A phenylalanine on an exposed strand marks this site on the (3S)-malyl-CoA thioesterase from Burkholderiales. An 85-residue minibinder pairs one of its own strands with that strand and reaches across to a neighboring helix. All structures and binding outcomes here come from a model, and none is measured.

The target sequence: MPIRWGDMDAMGHVNNTVYFRYIESARIAWLEQLGALPDPAGASEGPVIVNAHCSFLKQLTYPGEIEVSTFAGAPGRSSIEVSHEIRLVGADGEAGALHAEGGAKMVWVDFKAEKSRPWPERLRALLPATGK

The starting binder: GKKDEPRLSVVRLEPDKKNKGKKRALVLLRFPMRRVKAPSGKSGEKPLASVTYAAEVLEEELTDELLEELRKRFEKAYRKWEARQ

Computed backbone of the complex, before any changes:
């Protein structure tokens, strides 16, 4: 896979597409921690990203240390929405202003049937309860 | 168990031609999931949250000492993040 041009400019600024990579990594880690990643040996169902967005509020500079937070509320029948925040980490551990925010909607899919299904009960039990 | 401890990992990055061919790595520290208070004005159960800290370093700079320094710094940042929740 070719190396992406422009990940860092001469002034040390991080290209906007790098923020999507940071958020994607955090989302994958979130799914792993939840136990939702499909078995690579041939899982028949799993999460699929149906949309994603990112708002770039302030430039990140290199070198820098960042904090990526992921939040999920109550799921829908087949969907979970997560949000992300990116902040710089200062020398004293203080997180600065919000540099980027994003989110994604993930749907549980039966890959053979090509249709959505409810998230497994095992995973739903770890998430906030759906509103009553 | 190790479920309460943050997990440190190192991801080596493909060289960027703008970086003069120097190899880079991403040091990641991931903290366990936890419930946090809902944002102001939101109702419902507490959201499930997690946080990951990252630093991009030159691969030649990777030493046990650097990793421990980053771990300590990220753990300090996590306690402040936790306090904001």
């Amino acid at each position: 896979m070719p190396i992406r041009w422009g990940d860092m400019d001469a002034m040390g600024h991080v290209n906007n597409t790098v923020y999507f990579r940071y958020i994607e990594s955090a989302r994958i880690a979130w799914l792993e921690q939840l136990g939702a990643l499909p078995d690579p040996a041939g899982a028949s169902e799993g999460p699929v990203i149906v949309n994603a967005h990112c708002s770039f509020l302030k430039q990140l500079t290199y070198p820098g240390e960042i904090e990526v937070s992921t939040f999920a509320g109550a799921p829908g029948r087949s969907s979970i929405e997560v949000s992300h925040e990116i902040r710089l980490v200062g020398a004293d551990g203080e997180a600065g202003a919000l540099h980027a925010e994003g989110g994604a909607k993930m749907v549980w899919v039966d890959f053979k049937a090509e249709k959505s299904r409810p998230w497994p009960e095992r995973l739903r039990a770890l998430l906030p309860a759906t509103g009553k | 168990g190790k479920k309460d401890e943050p997990r440190l990992s190192v991801v080596r990055l493909e060289p960027d031609k703008k970086n003069k061919g120097k190899k880079r790595a991403l040091v990641l520290l991931r903290f366990p999931m936890r419930r946090v208070k809902a944002p102001s004005g939101k109702s419902g159960e507490k959201p499930l949250a997690s946080v990951t800290y990252a630093a991009e370093v030159l691969e030649e700079e990777l030493t046990d000492e650097l990793l421990e320094e980053l771990r300590k710094r990220f753990e300090k940042a996590y306690r402040k993040w936790e306090a904001r929740q």

## Round 1: Pro32

Binder Pro32 sits in a loop and only grazes target Gln33. What happens on mutating Pro32 to Asn? Computed binding goes down sharply, and the model cannot place the binder with confidence. So faint a contact does not explain this, but proline's rigid ring may shape the loop for its neighbors, which both touch the target.

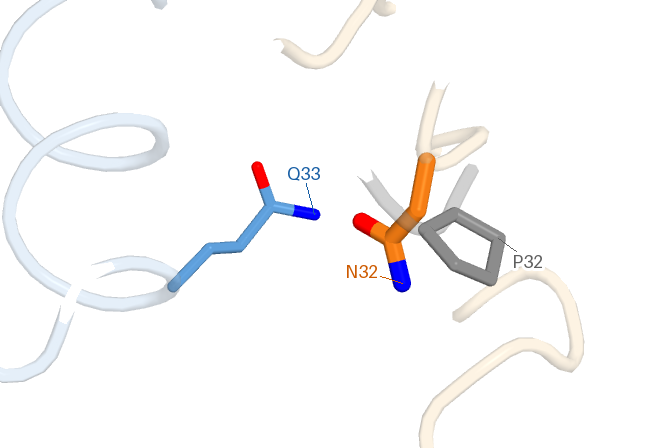
Pro32 to Asn, overlaid on the earlier pose near Gln33, with the old side chain gray, the new one orange and the target blue. These views use one predicted model apiece and draw its polar contacts as dashes; only those that persist from model to model count as bonds in the text.

## Round 2: Met33 and Tyr53

Binder Met33, in the same loop, rests against target Trp30, Gln33 and Leu34. Tyr53, on the pairing strand, hydrogen-bonds to target Glu67 and lies against Val89. Can the binder take Met33 to Pro with Tyr53 to Leu? The pair is predicted to weaken binding, and no reliable pose emerges. Proline has less reach and leucine has no hydroxyl, so either could be responsible.

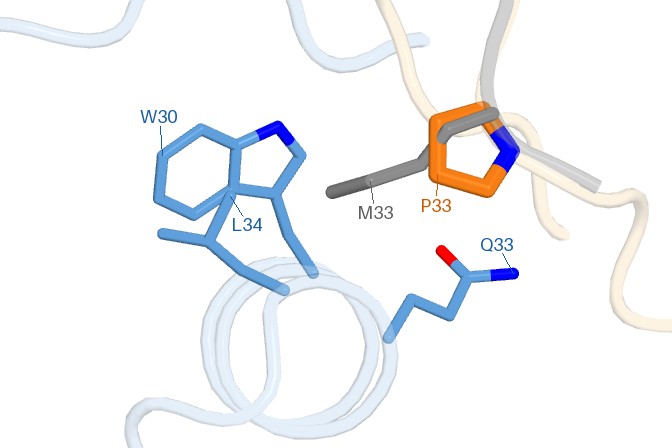
Met33 to Pro, overlaid on the earlier pose beside target Trp30, Gln33 and Leu34.

## Round 3: Glu45 and Ala77

Binder Glu45, in a loop, touches target Pro128 and hydrogen-bonds to the backbone of Ala129, while helical Ala77 meets target Gly93. How do Glu45 to Trp and Ala77 to Lys fare? Together they are predicted to be severely damaging. The pose is uncertain, and either larger side chain may crowd the target.

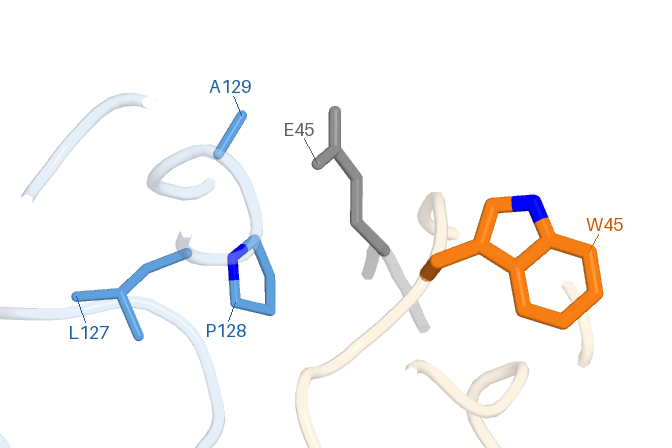
Glu45 to Trp, overlaid on the earlier pose near target Leu127, Pro128 and Ala129.

## Round 4: Leu26 and Ala55

On the binder's strands, Leu26 has no lasting target contact and Ala55 just brushes target Gly64 and Glu65. What comes of Leu26 to Val with Ala55 to Val? The calculation disfavors the pair and settles on no dependable pose. The contacts offer little explanation, though the binder's own packing may suffer.

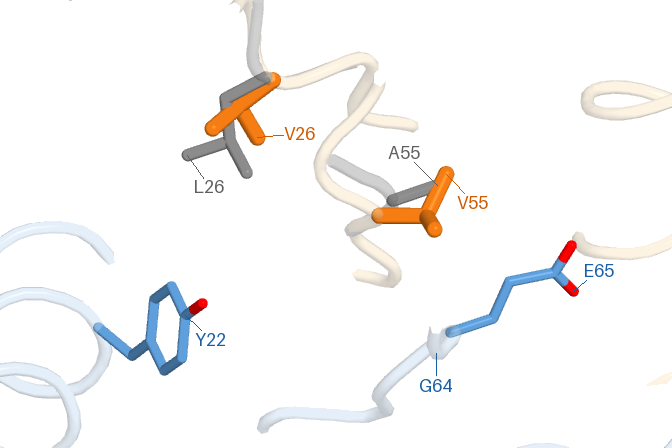
Leu26 to Val and Ala55 to Val, overlaid on the earlier pose with target Tyr22, Gly64 and Glu65.

## Round 5: Met33 and Thr52

Binder Met33 lies on target Trp30, Gln33 and Leu34, and Thr52, on the pairing strand, makes only a backbone hydrogen bond with target Val68. What about Met33 to Leu with Thr52 to Leu? Computed binding goes up greatly, and this becomes the running best.

Leu33 keeps all of methionine's partners. Leu52 keeps the backbone bond and also reaches Ser25 and Ala26 on the target helix. Covering those small residues with a nonpolar side chain plausibly helps, but the credit cannot be divided between the two mutations.

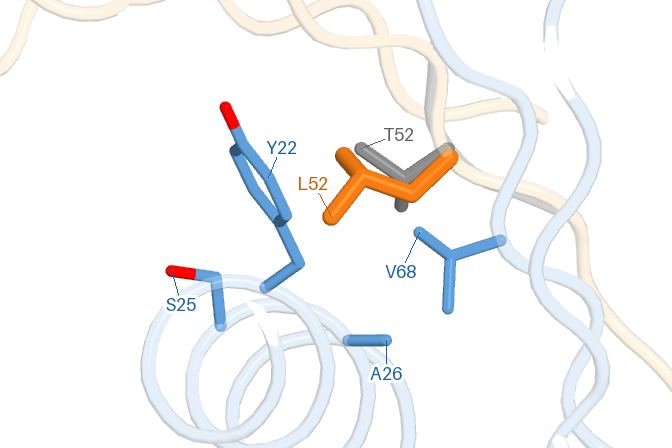
Thr52 to Leu among target Tyr22, Ser25, Ala26 and Val68.

## Round 6: Pro47

At the start of the pairing strand, binder Pro47 skims target Ala72 and Pro128. What does Pro47 to Trp do? It is predicted to strengthen binding and joins the two leucines in the running best. Trp47 lies against target Phe71, Ala72 and Gly73, and binder Pro39 now meets Phe71 too. The broad indole ring probably covers surface that proline leaves open.

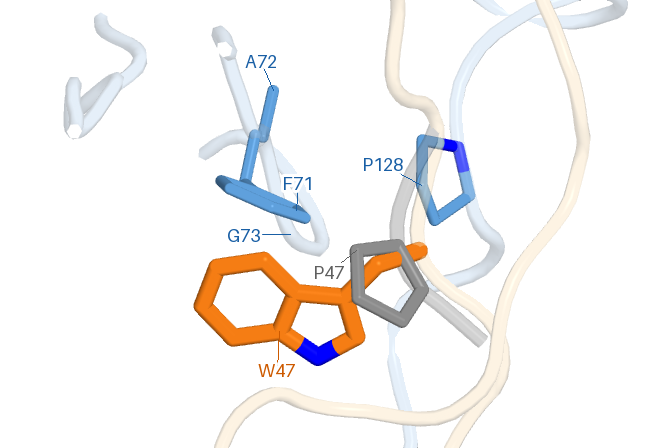
Pro47 to Trp beside target Phe71, Ala72, Gly73 and Pro128.

## Round 7: Gly1

Binder Gly1, at the chain's tip, makes no steady target contact. Does Gly1 to Ser matter? Computed binding holds level, so the running best stays. Serine finds no partner either. Binder Pro39 slips off target Phe71, which suggests that this contact counts for little.

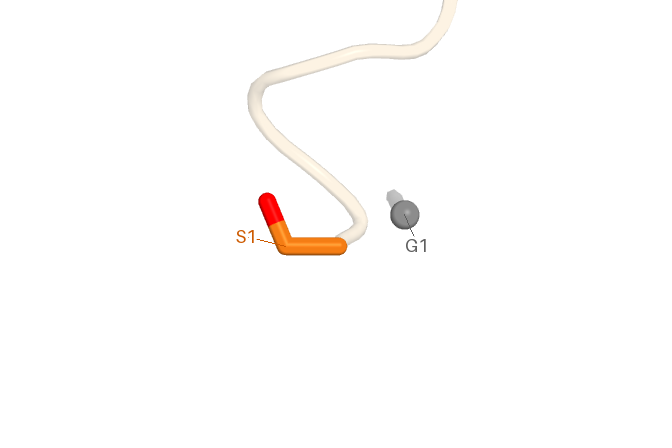
Gly1 to Ser, with no target residue near enough to draw.

## Round 8: Asp16

Binder Asp16, in a loop, lightly touches target Trp5 and Gly6. What follows from Asp16 to Ser? The mutation is predicted to be tolerated, without gain, and is not kept. Ser16 grazes only Gly6, and the lost charge seems unimportant at this fringe.

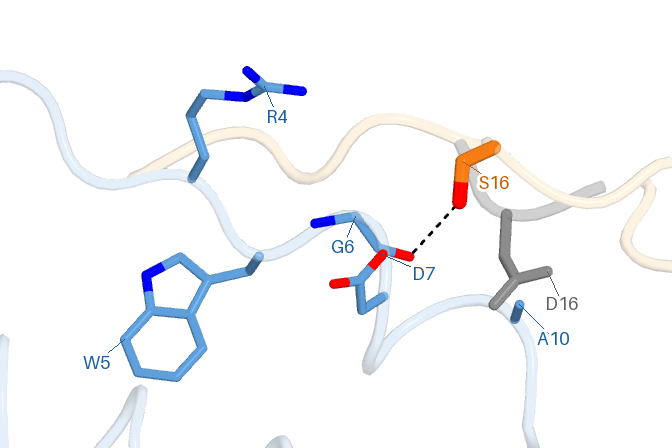
Asp16 to Ser near target Trp5, Gly6 and Asp7.

## Round 9: Leu33 and Lys80

Binder Leu33 contacts target Trp30, Gln33 and Leu34. Helical Lys80 forms a salt bridge with target Glu94 and a hydrogen bond to the backbone of Asp92. How does the model take Leu33 to Val with Lys80 to Arg? The combination is computed to be unfavorable.

Val33 keeps Gln33, adding a backbone hydrogen bond, but loses Trp30 and Leu34. Arg80 touches Glu94 without the salt bridge and bonds to the Gly93 backbone instead, while binder Pro39 leaves Phe71. Valine's shorter reach or the missing charge pair could each explain the decline.

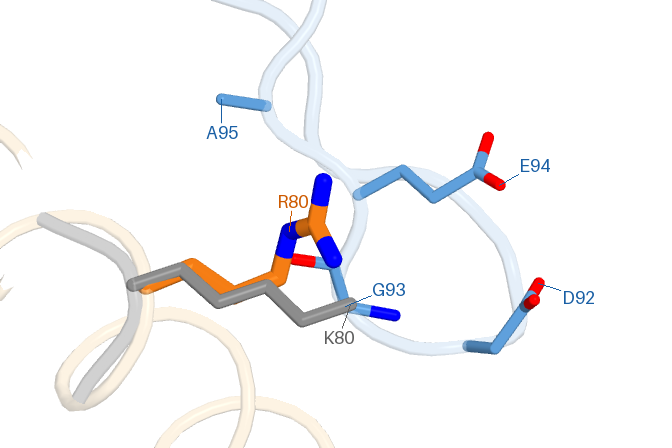
Lys80 to Arg beside target Asp92, Gly93 and Glu94.

## Round 10: Gly1 and Thr63

Neither Gly1 nor Thr63, both in binder loops, stays in touch with the target. What if Gly1 to Ser comes with Thr63 to Ser? The calculation is indifferent, and the running best stands. Both serines remain clear of the interface, which probably explains why.

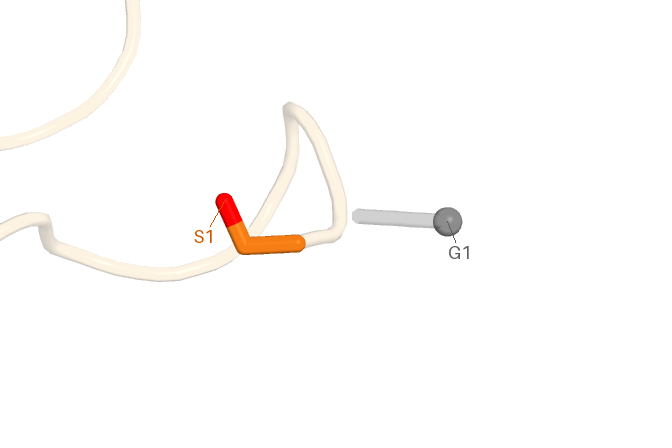
Gly1 to Ser, with the old binder overlaid on the new pose and no target residue close enough to show.

## Round 11: Asp16 and Lys46

Binder Asp16 brushes target Trp5 and Gly6, and Lys46, leading into the pairing strand, brushes target Pro128. Do Asp16 to Ser and Lys46 to Glu shift the balance? Computed binding hardly moves, and neither is kept. Ser16 drifts free, Glu46 still grazes Pro128, and binder Val36 and Pro39 leave Phe71. The charge reversal probably passes because Lys46 has no salt bridge to lose.

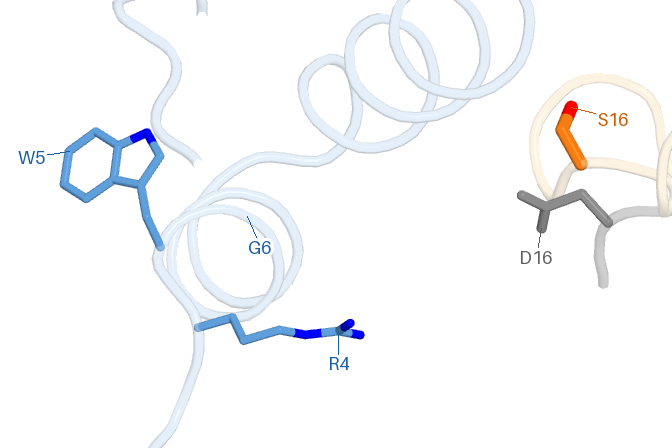
Asp16 to Ser near target Arg4, Trp5 and Gly6.

## Round 12: Glu56

At the far end of the pairing strand, binder Glu56 forms a salt bridge with target Arg21 and hydrogen-bonds to Tyr62. What is the effect of Glu56 to Lys? It is predicted to be neutral, so glutamate stays. Lys56 gives up both bonds and only skims target Asp7, Val18 and Tyr22, while binder Ala54 gains contact with Tyr22. The lost bonds may be worth little in competition with water, or the new packing may compensate.

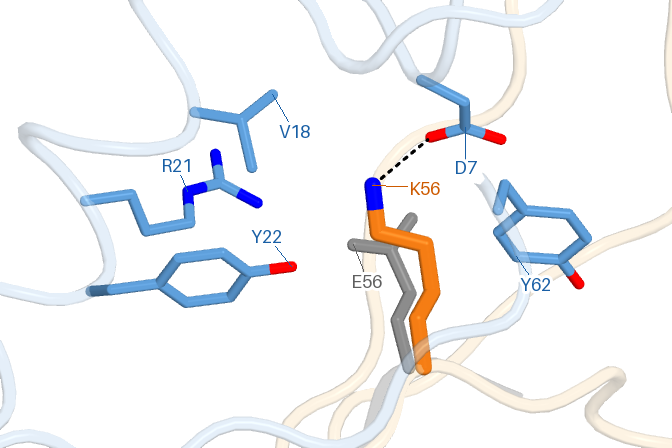
Glu56 to Lys among target Asp7, Val18, Arg21, Tyr22 and Tyr62.

## Round 13: Leu28 and Leu33

Binder Leu28, on a strand, just reaches target Ser25, and Leu33 sits on target Trp30, Gln33 and Leu34. Can the design accept Leu28 to Ile with Leu33 to Val? The calculation strongly disfavors them and yields no trustworthy pose. Both variants carrying Val33 lose ground, which hints that this patch needs a longer side chain, but valine is never tested alone.

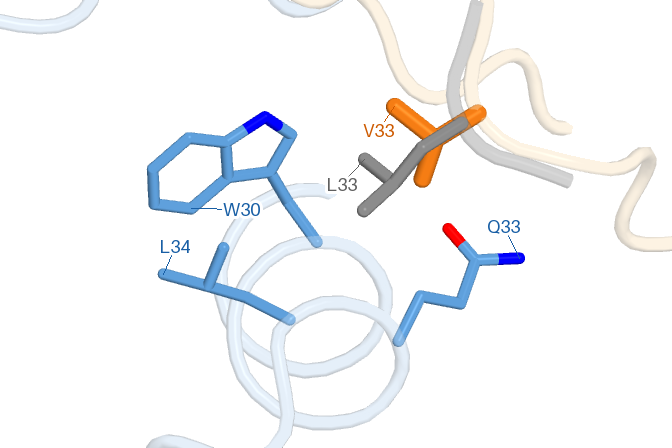
Leu33 to Val, overlaid on the earlier pose beside target Trp30, Gln33 and Leu34.

## Round 14: Ala49

Binder Ala49, on the pairing strand, lies against target Phe71. Where does Ala49 to Gln lead? Computed binding goes down steeply.

Gln49 still touches Phe71 and adds a hydrogen bond to target Ser69. Other contacts appear, including a salt bridge from binder Arg84 to target Glu94, but binder Leu33, Lys76 and Trp81 lose their packing on target Leu34, Asp92 and Glu67, respectively. The larger polar side chain probably unsettles a close fit, at a cost the new bonds cannot repay.

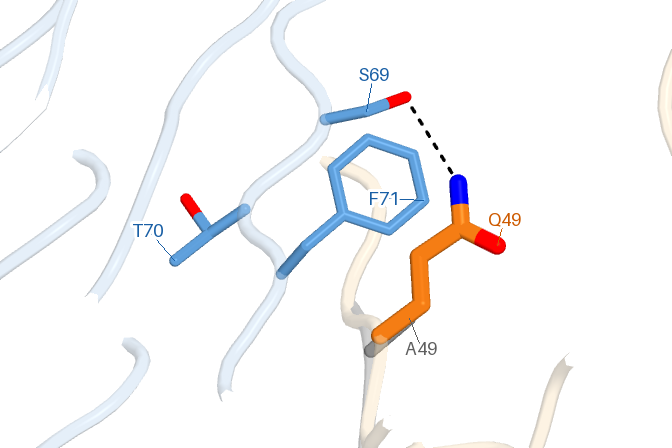
Ala49 to Gln beside target Ser69, Thr70 and Phe71.

## Round 15: Leu52

Binder Leu52 covers target Ser25 and Ala26 and shares a backbone hydrogen bond with Val68. What does Leu52 to Ser bring? It is predicted to weaken binding. Ser52 keeps the backbone bond but, like the original threonine, misses the helix. Target Ser69 also gains contact with binder Val51 and loses its hydrogen bond to binder Trp81. This single mutation supports the idea that leucine's nonpolar reach matters here.

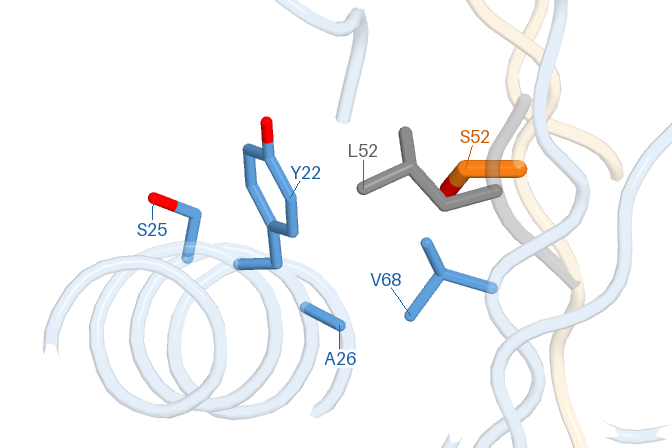
Leu52 to Ser among target Tyr22, Ser25, Ala26 and Val68.

## Round 16: Glu45

In the running best, binder Glu45 only grazes target Lys132. What changes with Glu45 to Gln? Computed binding stays about the same, and the mutation is not kept. Gln45 lightly touches target Ala129 and Gly131, so the charge here appears dispensable.

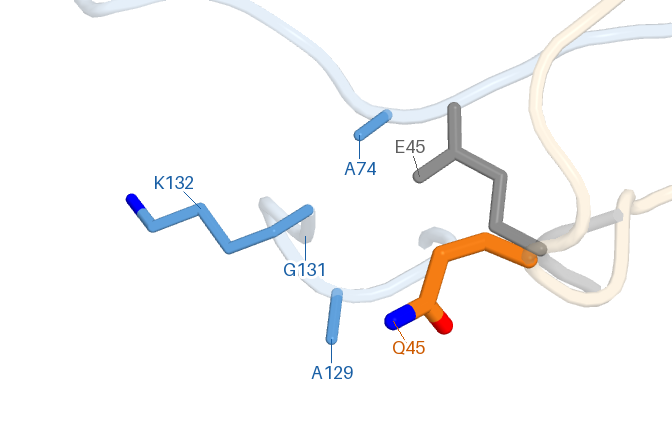
Glu45 to Gln near target Ala129, Gly131 and Lys132.

## What the target wants

The overall best is the design from round 6, carrying Met33 to Leu, Pro47 to Trp and Thr52 to Leu. Its interface is modelled with confidence, and it is predicted to bind far better than the start.

Its sequence: GKKDEPRLSVVRLEPDKKNKGKKRALVLLRFPLRRVKAPSGKSGEKWLASVLYAAEVLEEELTDELLEELRKRFEKAYRKWEARQ

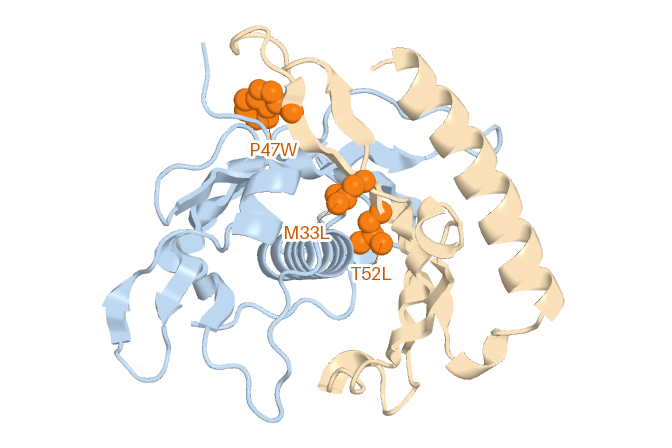
The whole final complex, with the target pale blue, the binder pale orange and the side chains that differ from the start as orange spheres.

The predictions favor a paired strand with well-fitted nonpolar side chains. Binder positions 48, 50, 52 and 54 make backbone hydrogen bonds with target Ala72, Thr70, Val68 and Ile66. Along that strand, the model prefers a large aromatic at 47 and a small alanine at 49, both against target Phe71, and leucine at 52 over target Ser25 and Ala26. In the binder's loop, it favors proline at 32 and, less certainly, leucine or methionine at 33 to span target Trp30, Gln33 and Leu34.

Binder Tyr53 and the helix bearing Arg73, Lys80, Trp81 and Arg84 meet target Glu65, Glu67 and Glu94, though no round isolates their contributions. The charges at binder positions 16, 45, 46 and 56 make little predicted difference. The calculations argue against replacing Pro32 with asparagine, crowding position 49 for the sake of a hydrogen bond, or shrinking Leu52 to a small polar residue.